The target is the Obg domain of the GTPase Obg from Desulfatibacillum aliphaticivorans, and the binder is a nanobody; residues are numbered sequentially along each chain.

Target sequence: MKFVDEATLIVQSGDGGRGCVSFRRERFIPRGGPDGGNGGKGGDVVLVATRAKHTLYHFRYKHRFQAQRGGYGSGANRHGKNGEDLLIEVPVGTIVRDAETSEIIADLSVEEERCIVCHGGRGGKGNKHFTSSTYRAPRFAQDGEEGEEKTLKLELKLL

Starting nanobody, the first baseline: QVQLVETGGGLVQAGGSLRLSCVASGGSFSILIAGWFRQAPGKERDFVAGINWRDGGTYYQDSVKGRFTISRDNAKNTVYLQMNSLKPEDTAVYYCKAQVEILTGPDEYASVWGRGTLVTVSS

Structure prediction before any mutation:
Amino acid sequence: MKFVDEATLIVQSGDGGRGCVSFRRERFIPRGGPDGGNGGKGGDVVLVATRAKHTLYHFRYKHRFQAQRGGYGSGANRHGKNGEDLLIEVPVGTIVRDAETSEIIADLSVEEERCIVCHGGRGGKGNKHFTSSTYRAPRFAQDGEEGEEKTLKLELKLL
Amino acid sequence: QVQLVETGGGLVQAGGSLRLSCVASGGSFSILIAGWFRQAPGKERDFVAGINWRDGGTYYQDSVKGRFTISRDNAKNTVYLQMNSLKPEDTAVYYCKAQVEILTGPDEYASVWGRGTLVTVSS
């Protein structure tokens, strides 16, 4: 007979930041060239196996997790900061399943073993990125890519 | 089915260097995260180094920081471990591990281990 410890998590990676529409401000020139920077990448959600944890019980109190979104692009070609990855520690011996499909995403059997469960969204490009050989001044930028949201079923195999 | 094959192990004297390679092949897939682990005789398998495939972010066990460098070649689905300033305590079988996304179906992930390559560091 074995003891089984289970948890359900809702995890959400960070959205990418938007690109910026911006133009250089020059004295007595009403429109300078485009200088909008890119948005940053959203953070990933990563599960990390540890020997420091022995149960999944603490997930009863916190079962929703969200990684940091990427920063927005700014003028003067300033790029948004990448969002930090969110590391969620689980006990060594945790099986990670997609709750919707029941497919195994990972079997985390070794300390410091990692798996990415949600990818952060890509940052959007600023208007400077779209400048063409005709030197047009684009008045548009890309939005950031949305992150992912998943429901995970964790199962810890105990003796 | 995705397979990992490690090469580059062997015998080296203390203070020497080796470079390990791990090639992922078999089907249509994208690597998400890859890493190196090692197992010394009579011990559990331990983490050495890892790399996030999308952004190139790396992370290392403290005992190898500054001596080992993990890197990748996206076009070849290959992860490398450059090992410098080797010590006798680095003697182990080194295993590659990768998490992959299978491209022939939606949201199918797999974690795969290689067969290992022996590294022996003599005094």
């Amino acid at each position: 007979m074995k003891f089984v410890d289970e948890a359900t998590l809702i995890v959400q990676s960070g959205d990418g930041g938007r690109g910026c529409v911006s133009f250089r401000r020059e004295r007595f020139i009403p429109r300078g060239g485009p200088d909008g920077g890119n948005g940053g990448k959203g953070g990933d959600v990563v599960l990390v196996a540890t020997r420091a944890k022995h149960t999944l019980y603490h997930f009863r109190y916190k079962h929703r997790f969200q990684a940091q979104r990427g920063g927005y692009g700014s003028g003067a070609n300033r790029h948004g900061k990448n969002g930090e990855d969110l590391l969620i520690e689980v006990p060594v011996g945790t099986i990670v399943r997609d709750a919707e499909t029941s497919e195994i995403i990972a079997d985390l059997s070794v300390e410091e073993e990692r798996c990415i469960v949600c990818h952060g969204g890509r940052g959007g490009k600023g208007n400077k990125h779209f400048t063409s050989s005709t030197y047009r001044a684009p008045r548009f930028a890309q939005d950031g890519e949305e992150g992912e949201e998943k429901t995970l079923k964790l199962e810890l195999k105990l003796l | 089915q995705v397979q990992l094959v490690e090469t580059g192990g062997g015998l080296v004297q203390a203070g020497g260097s080796l470079r390990l390679s791990c090639v992922a092949s078999g089907g249509s897939f994208s690597i998400l995260i890859a890493g190196w682990f090692r197992q010394a005789p009579g011990k559990e398998r331990d983490f050495v180094a890892g790399i996030n495939w999308r952004d190139g972010g790396t992370y290392y066990q403290d005992s190898v920081k500054g001596r080992f460098t993990i890197s990748r070649d996206n076009a070849k689905n290959t992860v490398y471990l450059q090992m410098n300033s080797l010590k006798p305590e680095d003697t182990a079988v080194y295993y590659c591990k990768a998490q992959v996304e299978i491209l022939t179906g939606p949201d199918e992930y797999a974690s795969v281990w290689g067969r290992g390559t022996l590294v022996t560091v003599s005094s």

Every structure and every effect on binding given here is computed, a call based on how a structure prediction model scores the interface, and none is measured.

Problem: In the baseline, Leu32 in CDR1 only grazes the target's Ile116. The design makes one replacement, L32N. After it, does the binder bind the target more or less avidly?

Solution: More avidly, by prediction, and L32N joins the baseline. Asn32 now hydrogen-bonds to the target's His119 and packs against it. A polar side chain probably suits this spot beside a histidine better than a greasy one that makes little contact.

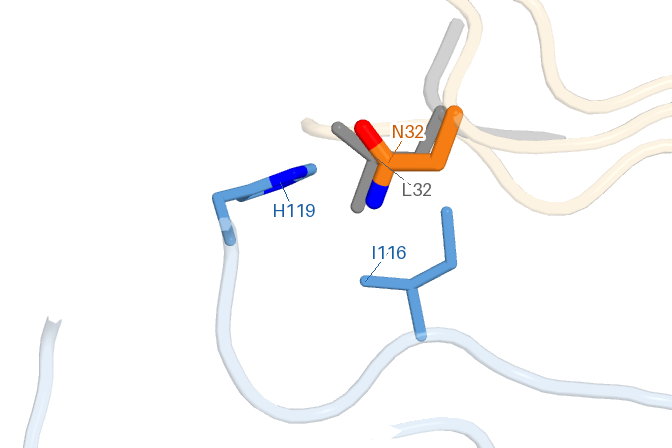
L32N in close-up, with the old side chain gray, the new one orange and the target's Ile116 and His119 blue. These views use one predicted model apiece and draw its polar contacts as dashes; the discussion ignores those that don't recur across predictions.

Problem: Arg54 in CDR2 hydrogen-bonds to the target's His119 and packs on it, while Glu108 in CDR3 lies at the edge of the target's Glu103. The design combines R54G and E108D. Do these replacements improve complementarity at the interface?

Solution: No, predicted binding worsens by a large margin, and the baseline stands. The model finds no pose it trusts, so no new contacts can be read. Glycine has no side chain to replace arginine's contacts with His119, which may contribute, but the pair is not separated.

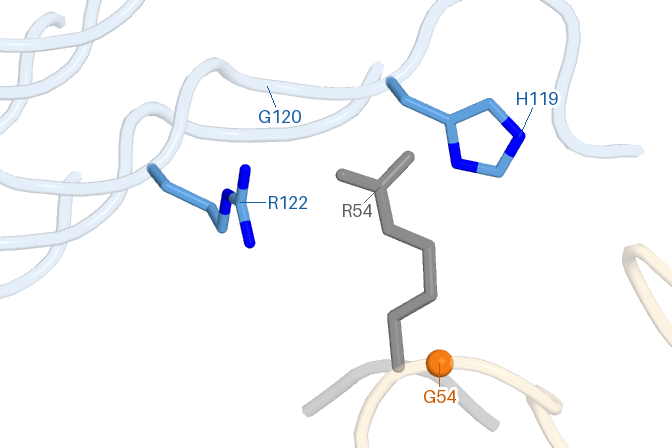
R54G in close-up, with the target's His119, Gly120 and Arg122.

Problem: Asn32 holds its hydrogen bond to the target's His119, and Asn52 in CDR2 hydrogen-bonds to the target's Asp44. The design brings in N32Y and N52V together. Would this variant be preferred over the baseline for engaging the target?

Solution: No, the baseline is predicted to bind far better and is kept. The variant's placement is too uncertain to yield contacts. Valine's side chain cannot hydrogen-bond, so the link to Asp44 is probably lost, though the larger Tyr32 may matter as much.

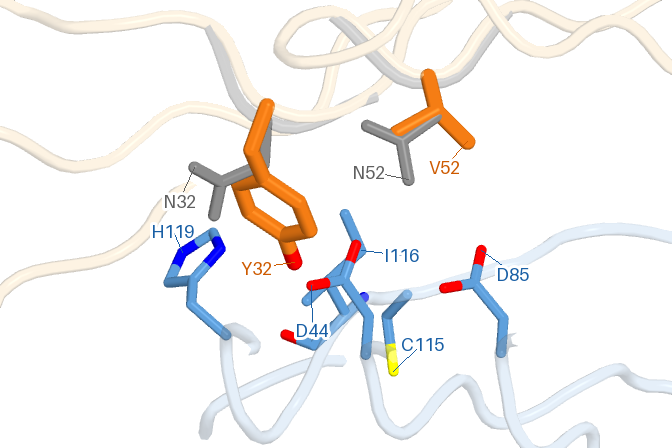
N32Y and N52V laid onto the earlier design's pose, with the target's Asp44, Asp85, Cys115, Ile116 and His119.

Problem: Asn52 is changed again, this time alone and to an acid of nearly the same size: N52D. The asparagine hydrogen-bonds to the target's Asp44. What is the effect on the affinity of the binder for the target?

Solution: Predicted affinity decreases sharply, and Asn52 stays in the baseline. No reliable pose emerges. With size almost unchanged, charge is the likely culprit: a negative Asp52 would face the target's negative Asp44.

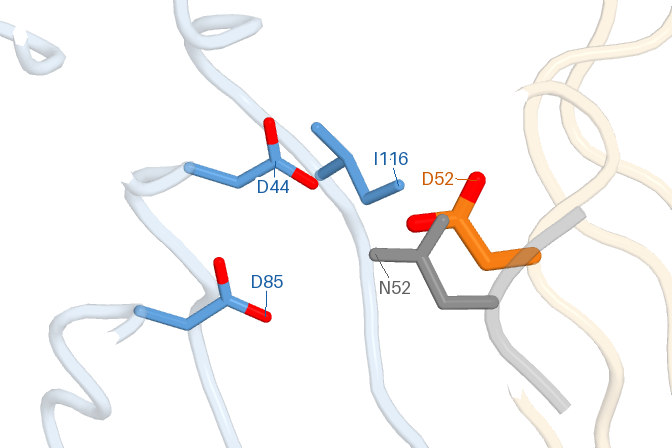
N52D in close-up, with the target's Asp44, Asp85 and Ile116.

Problem: Arg54 packs on and hydrogen-bonds to the target's His119. Tyr109 in CDR3 packs on the target's Ile105, hydrogen-bonds to its Lys150, and makes a hydrogen bond to its Glu103 through the binder's own backbone. With R54P and Y109W in place, does the binder bind more or less avidly?

Solution: Much less avidly, the model suggests, so the baseline is unchanged. It offers no dependable pose to inspect. Proline lacks arginine's charge and hydrogen-bonding ability, a plausible part of the loss, but the share due to Trp109 is unknown.

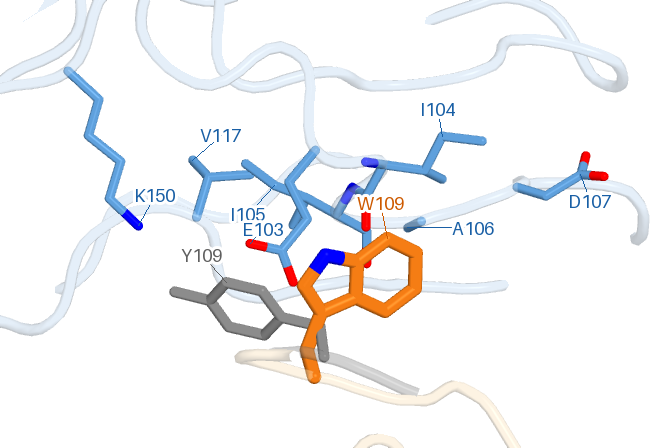
Y109W laid onto the earlier design's pose, with the target's Glu103, Ile104, Ile105, Ala106, Asp107, Val117 and Lys150.

Problem: Asn32 and Arg54 both hydrogen-bond to the target's His119 and pack on it. The design pairs N32L, which restores the starting residue, with R54D. Is complementarity with the target improved?

Solution: No, binding is predicted to worsen greatly, and both original residues remain. The pose is again unreliable. Since the starting design carries Leu32 and still gives a readable interface, the switch from positive to negative charge at 54 is the likelier cause of so large a drop.

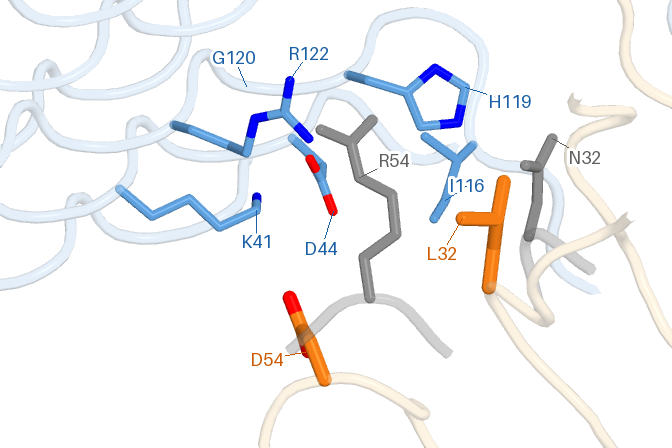
R54D and N32L in close-up, with the target's Lys41, Asp44, Ile116, His119, Gly120 and Arg122.

Problem: N32L returns, now beside I33P. Asn32 contacts the target's His119, and Ile33 in CDR1 packs on the target's Arg114. Would this variant be chosen over the baseline?

Solution: No, the baseline is predicted to be far the better binder and carries on. The model cannot place the variant with confidence. Leu32 is tolerated in the starting design, so suspicion falls on Pro33, which is smaller than isoleucine and probably covers less of the target.

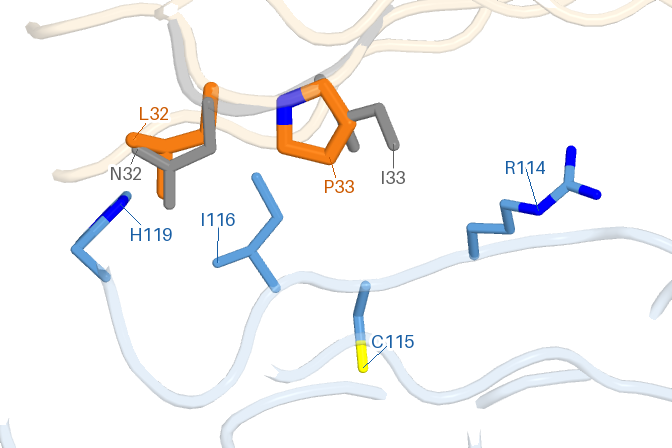
I33P and N32L laid onto the earlier design's pose, with the target's Arg114, Cys115, Ile116 and His119.

Problem: Glu101 in CDR3 hydrogen-bonds to the target's His119. Tyr109 packs on the target's Ile105, hydrogen-bonds to Lys150, and reaches Glu103 through its backbone. The design makes E101Q and Y109N together. How does this affect affinity for the target?

Solution: Predicted affinity increases, and both replacements enter the baseline. Yet neither Gln101 nor Asn109 keeps a steady contact with the target. The gains are elsewhere: the binder's Lys97 hydrogen-bonds to the backbone of the target's Asp107, and its Glu108 packs on Glu103. The contacts do not fully explain the improvement, nor show which replacement drives it.

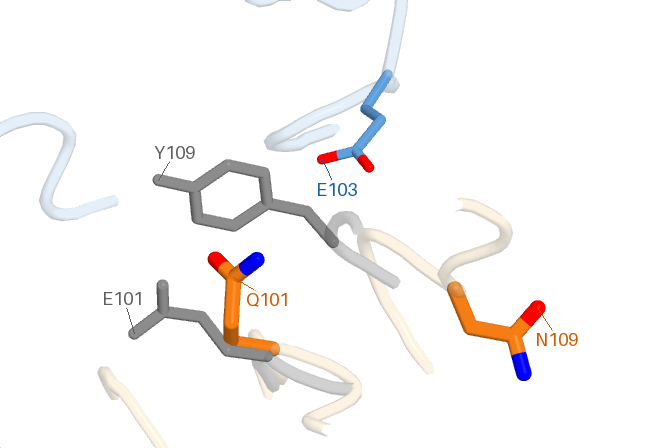
Y109N and E101Q, with the old binder laid onto the new pose, near the target's Glu103.

Problem: Asn32 hydrogen-bonds to the target's His119, and Tyr59 in CDR2 packs on the target's Arg114. The design joins N32S to Y59N. Does the binder now hold the target more or less avidly?

Solution: Far less avidly, it is predicted, and the baseline is retained. No trustworthy pose shows what replaces the old contacts. Asparagine at 59 lacks the aromatic ring that lies against Arg114, one possible reason; the shorter Ser32 is another.

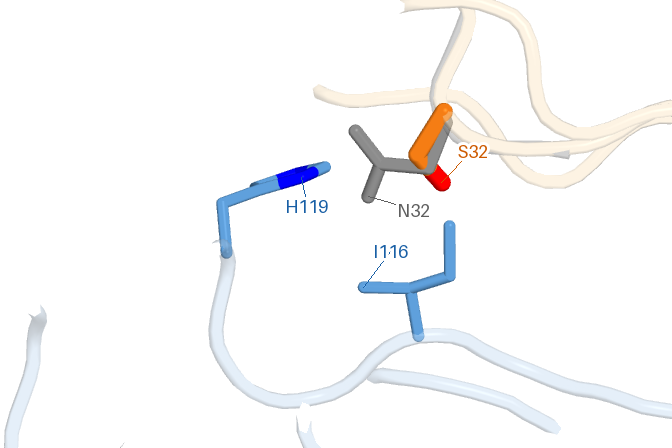
N32S laid onto the earlier design's pose, with the target's Ile116 and His119.

Problem: Gln99 in CDR3 packs on the target's Cys115, and its side chain hydrogen-bonds to the backbone of Ile116. One replacement is made: Q99W. Does it improve the fit with the target?

Solution: No, predicted binding becomes much worse, and Gln99 stays. The model settles on no confident arrangement. Tryptophan is far bulkier than glutamine and lacks its amide, so it probably neither fits the space nor replaces the hydrogen bond.

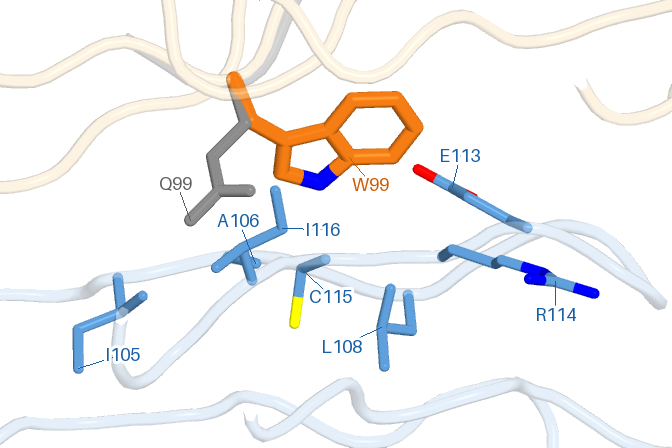
Q99W laid onto the earlier design's pose, with the target's Ile105, Ala106, Leu108, Glu113, Arg114, Cys115 and Ile116.

Problem: Tyr59 packs on the target's Arg114, while Ser111 in CDR3 just brushes the target's Ala106 and Asp107. The design combines Y59N with S111D. Is this variant preferable to the baseline?

Solution: No, the baseline is expected to bind far better and is kept. The variant has no pose worth reading. Losing the ring at 59 may hurt, as may placing a negative Asp111 near the target's negative Asp107; the result does not tell them apart.

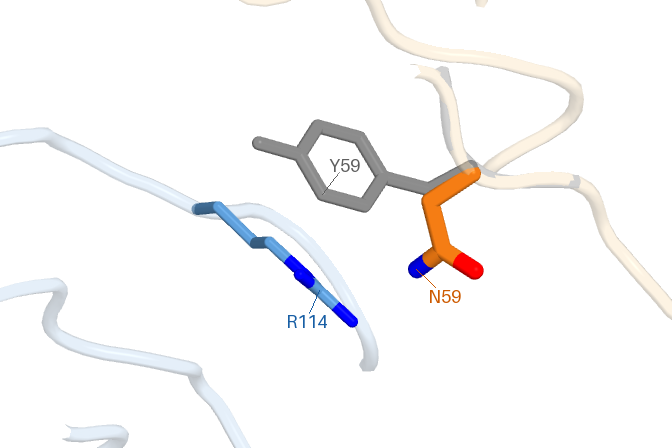
Y59N laid onto the earlier design's pose, with the target's Arg114.

Problem: In the current baseline, Arg54 packs on and hydrogen-bonds to the target's His119 and also forms a salt bridge with its Glu145. Pro106 in CDR3 skims the target's Glu103. What do R54Y and P106D together do to affinity?

Solution: Predicted affinity falls steeply, and the baseline stays put. Here new contacts are visible: Tyr54 packs on the target's Lys41 and hydrogen-bonds to its Arg122, while Asp106 finds no lasting partner. Tyrosine has no positive charge to pair with Glu145, which probably counts against it.

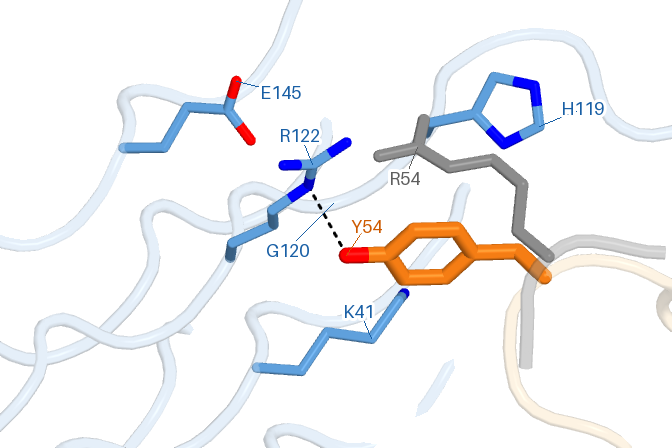
R54Y in close-up, with the target's Lys41, His119, Gly120, Arg122 and Glu145.

Problem: Asn52 hydrogen-bonds to the target's Asp44 and packs on Ile116, and Glu108 packs on the target's Glu103. With N52T and E108N, is the binder more or less avid?

Solution: Less avid, by prediction, though the drop is not among the largest; the baseline holds. The binder adopts a different pose, in which Thr52 packs on the target's Asp107 and Asn108 has no steady contact. Because the whole pose changes, the contacts cannot assign the loss to either replacement.

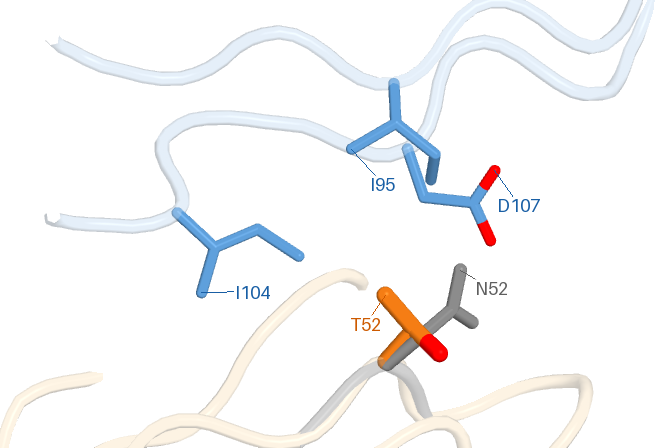
N52T, with the old binder laid onto the new pose, near the target's Ile95, Ile104 and Asp107.

Problem: Lys97 in CDR3 forms a salt bridge with the target's Glu113, packs on it, and hydrogen-bonds to the backbone of Asp107. Glu108 packs on the target's Glu103. Do K97Q and E108I improve complementarity?

Solution: No, binding is predicted to be far worse, and neither is carried forward. A confident pose is missing once more. Glutamine is uncharged, so it cannot form the salt bridge with Glu113, a likely but not isolated cause.

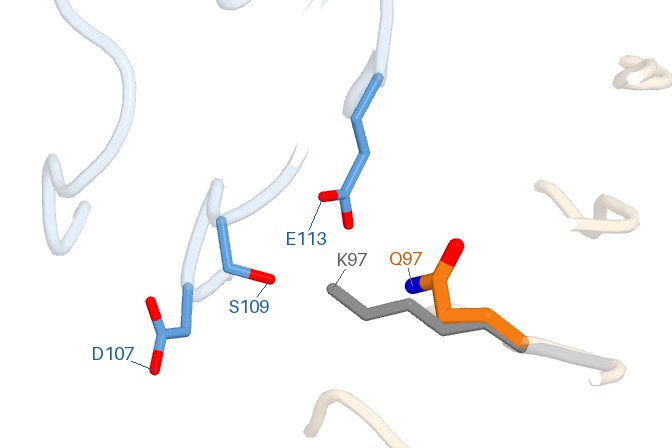
K97Q laid onto the earlier design's pose, with the target's Asp107, Ser109 and Glu113.

Problem: Glu108 packs on the target's Glu103, and Ala110 in CDR3 lies at the fringe of the target's Ile104 and Ile105. The design tests E108N with A110I. Would it be preferred over the baseline?

Solution: No, the baseline is predicted to bind better, by a plain rather than a large margin. Asn108 now only grazes Glu103, perhaps because it is shorter than glutamate, and Ile110 gains no steady contact despite its greasy neighbors.

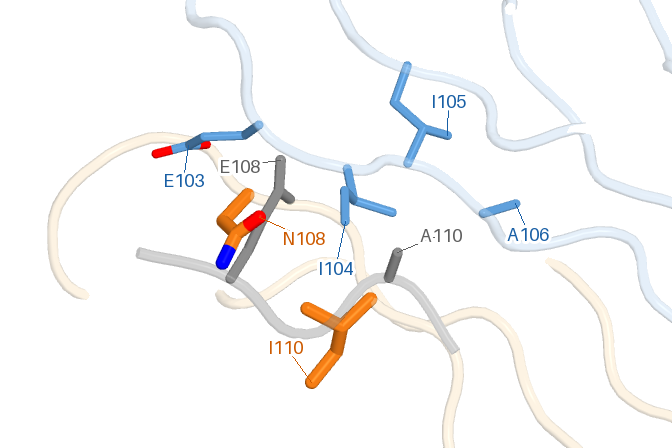
E108N and A110I in close-up, with the target's Glu103, Ile104, Ile105 and Ala106.

The overall best is therefore the starting nanobody with L32N, E101Q and Y109N. It is predicted to bind far better than the start, with moderate confidence in its interface.

Final sequence: QVQLVETGGGLVQAGGSLRLSCVASGGSFSINIAGWFRQAPGKERDFVAGINWRDGGTYYQDSVKGRFTISRDNAKNTVYLQMNSLKPEDTAVYYCKAQVQILTGPDENASVWGRGTLVTVSS

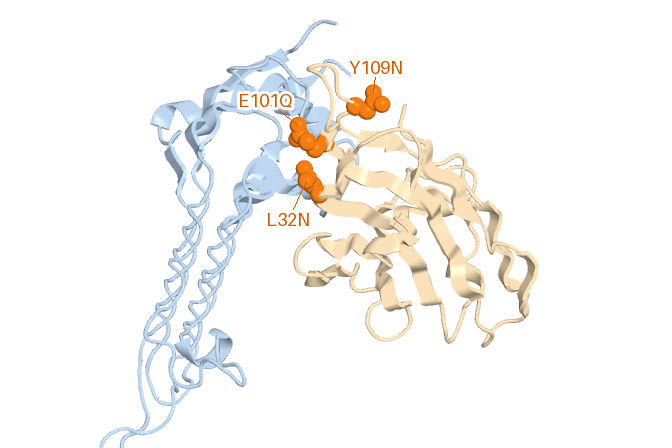
The whole final complex, with the target pale blue, the binder pale orange, and the side chains that differ from the start shown as orange spheres.

Problem: What does this target want from a binder, as far as the predictions show?

Solution: They favor polar side chains around the target's His119 and Asp44. Asn32 is preferred to leucine in a direct comparison, and Asn52 should not become an acid, as N52D alone shows. Arg54 looks valuable for His119 and Glu145: glycine, proline, aspartate and tyrosine all accompany large losses, though always alongside another replacement.

Along the strand from Glu113 to Ile116, the predictions favor a positive Lys97 for Glu113, an aromatic Tyr59 over Arg114, a greasy Ile33, and a Gln99 that is not swapped for bulky tryptophan. Only the glutamine result is isolated. Glu108 is also best kept, although its contact with the like-charged Glu103 does not explain why.

Positions 101 and 109 accept uncharged polar residues as a pair. In the framework, Phe37 and Trp113 pack on the target's Val110, and Glu44 pairs with its Arg51; these are untested and sensibly left alone. Above all, the predictions advise against adding negative charge near the target's acidic residues, and against trading a specific polar contact for bulk or grease.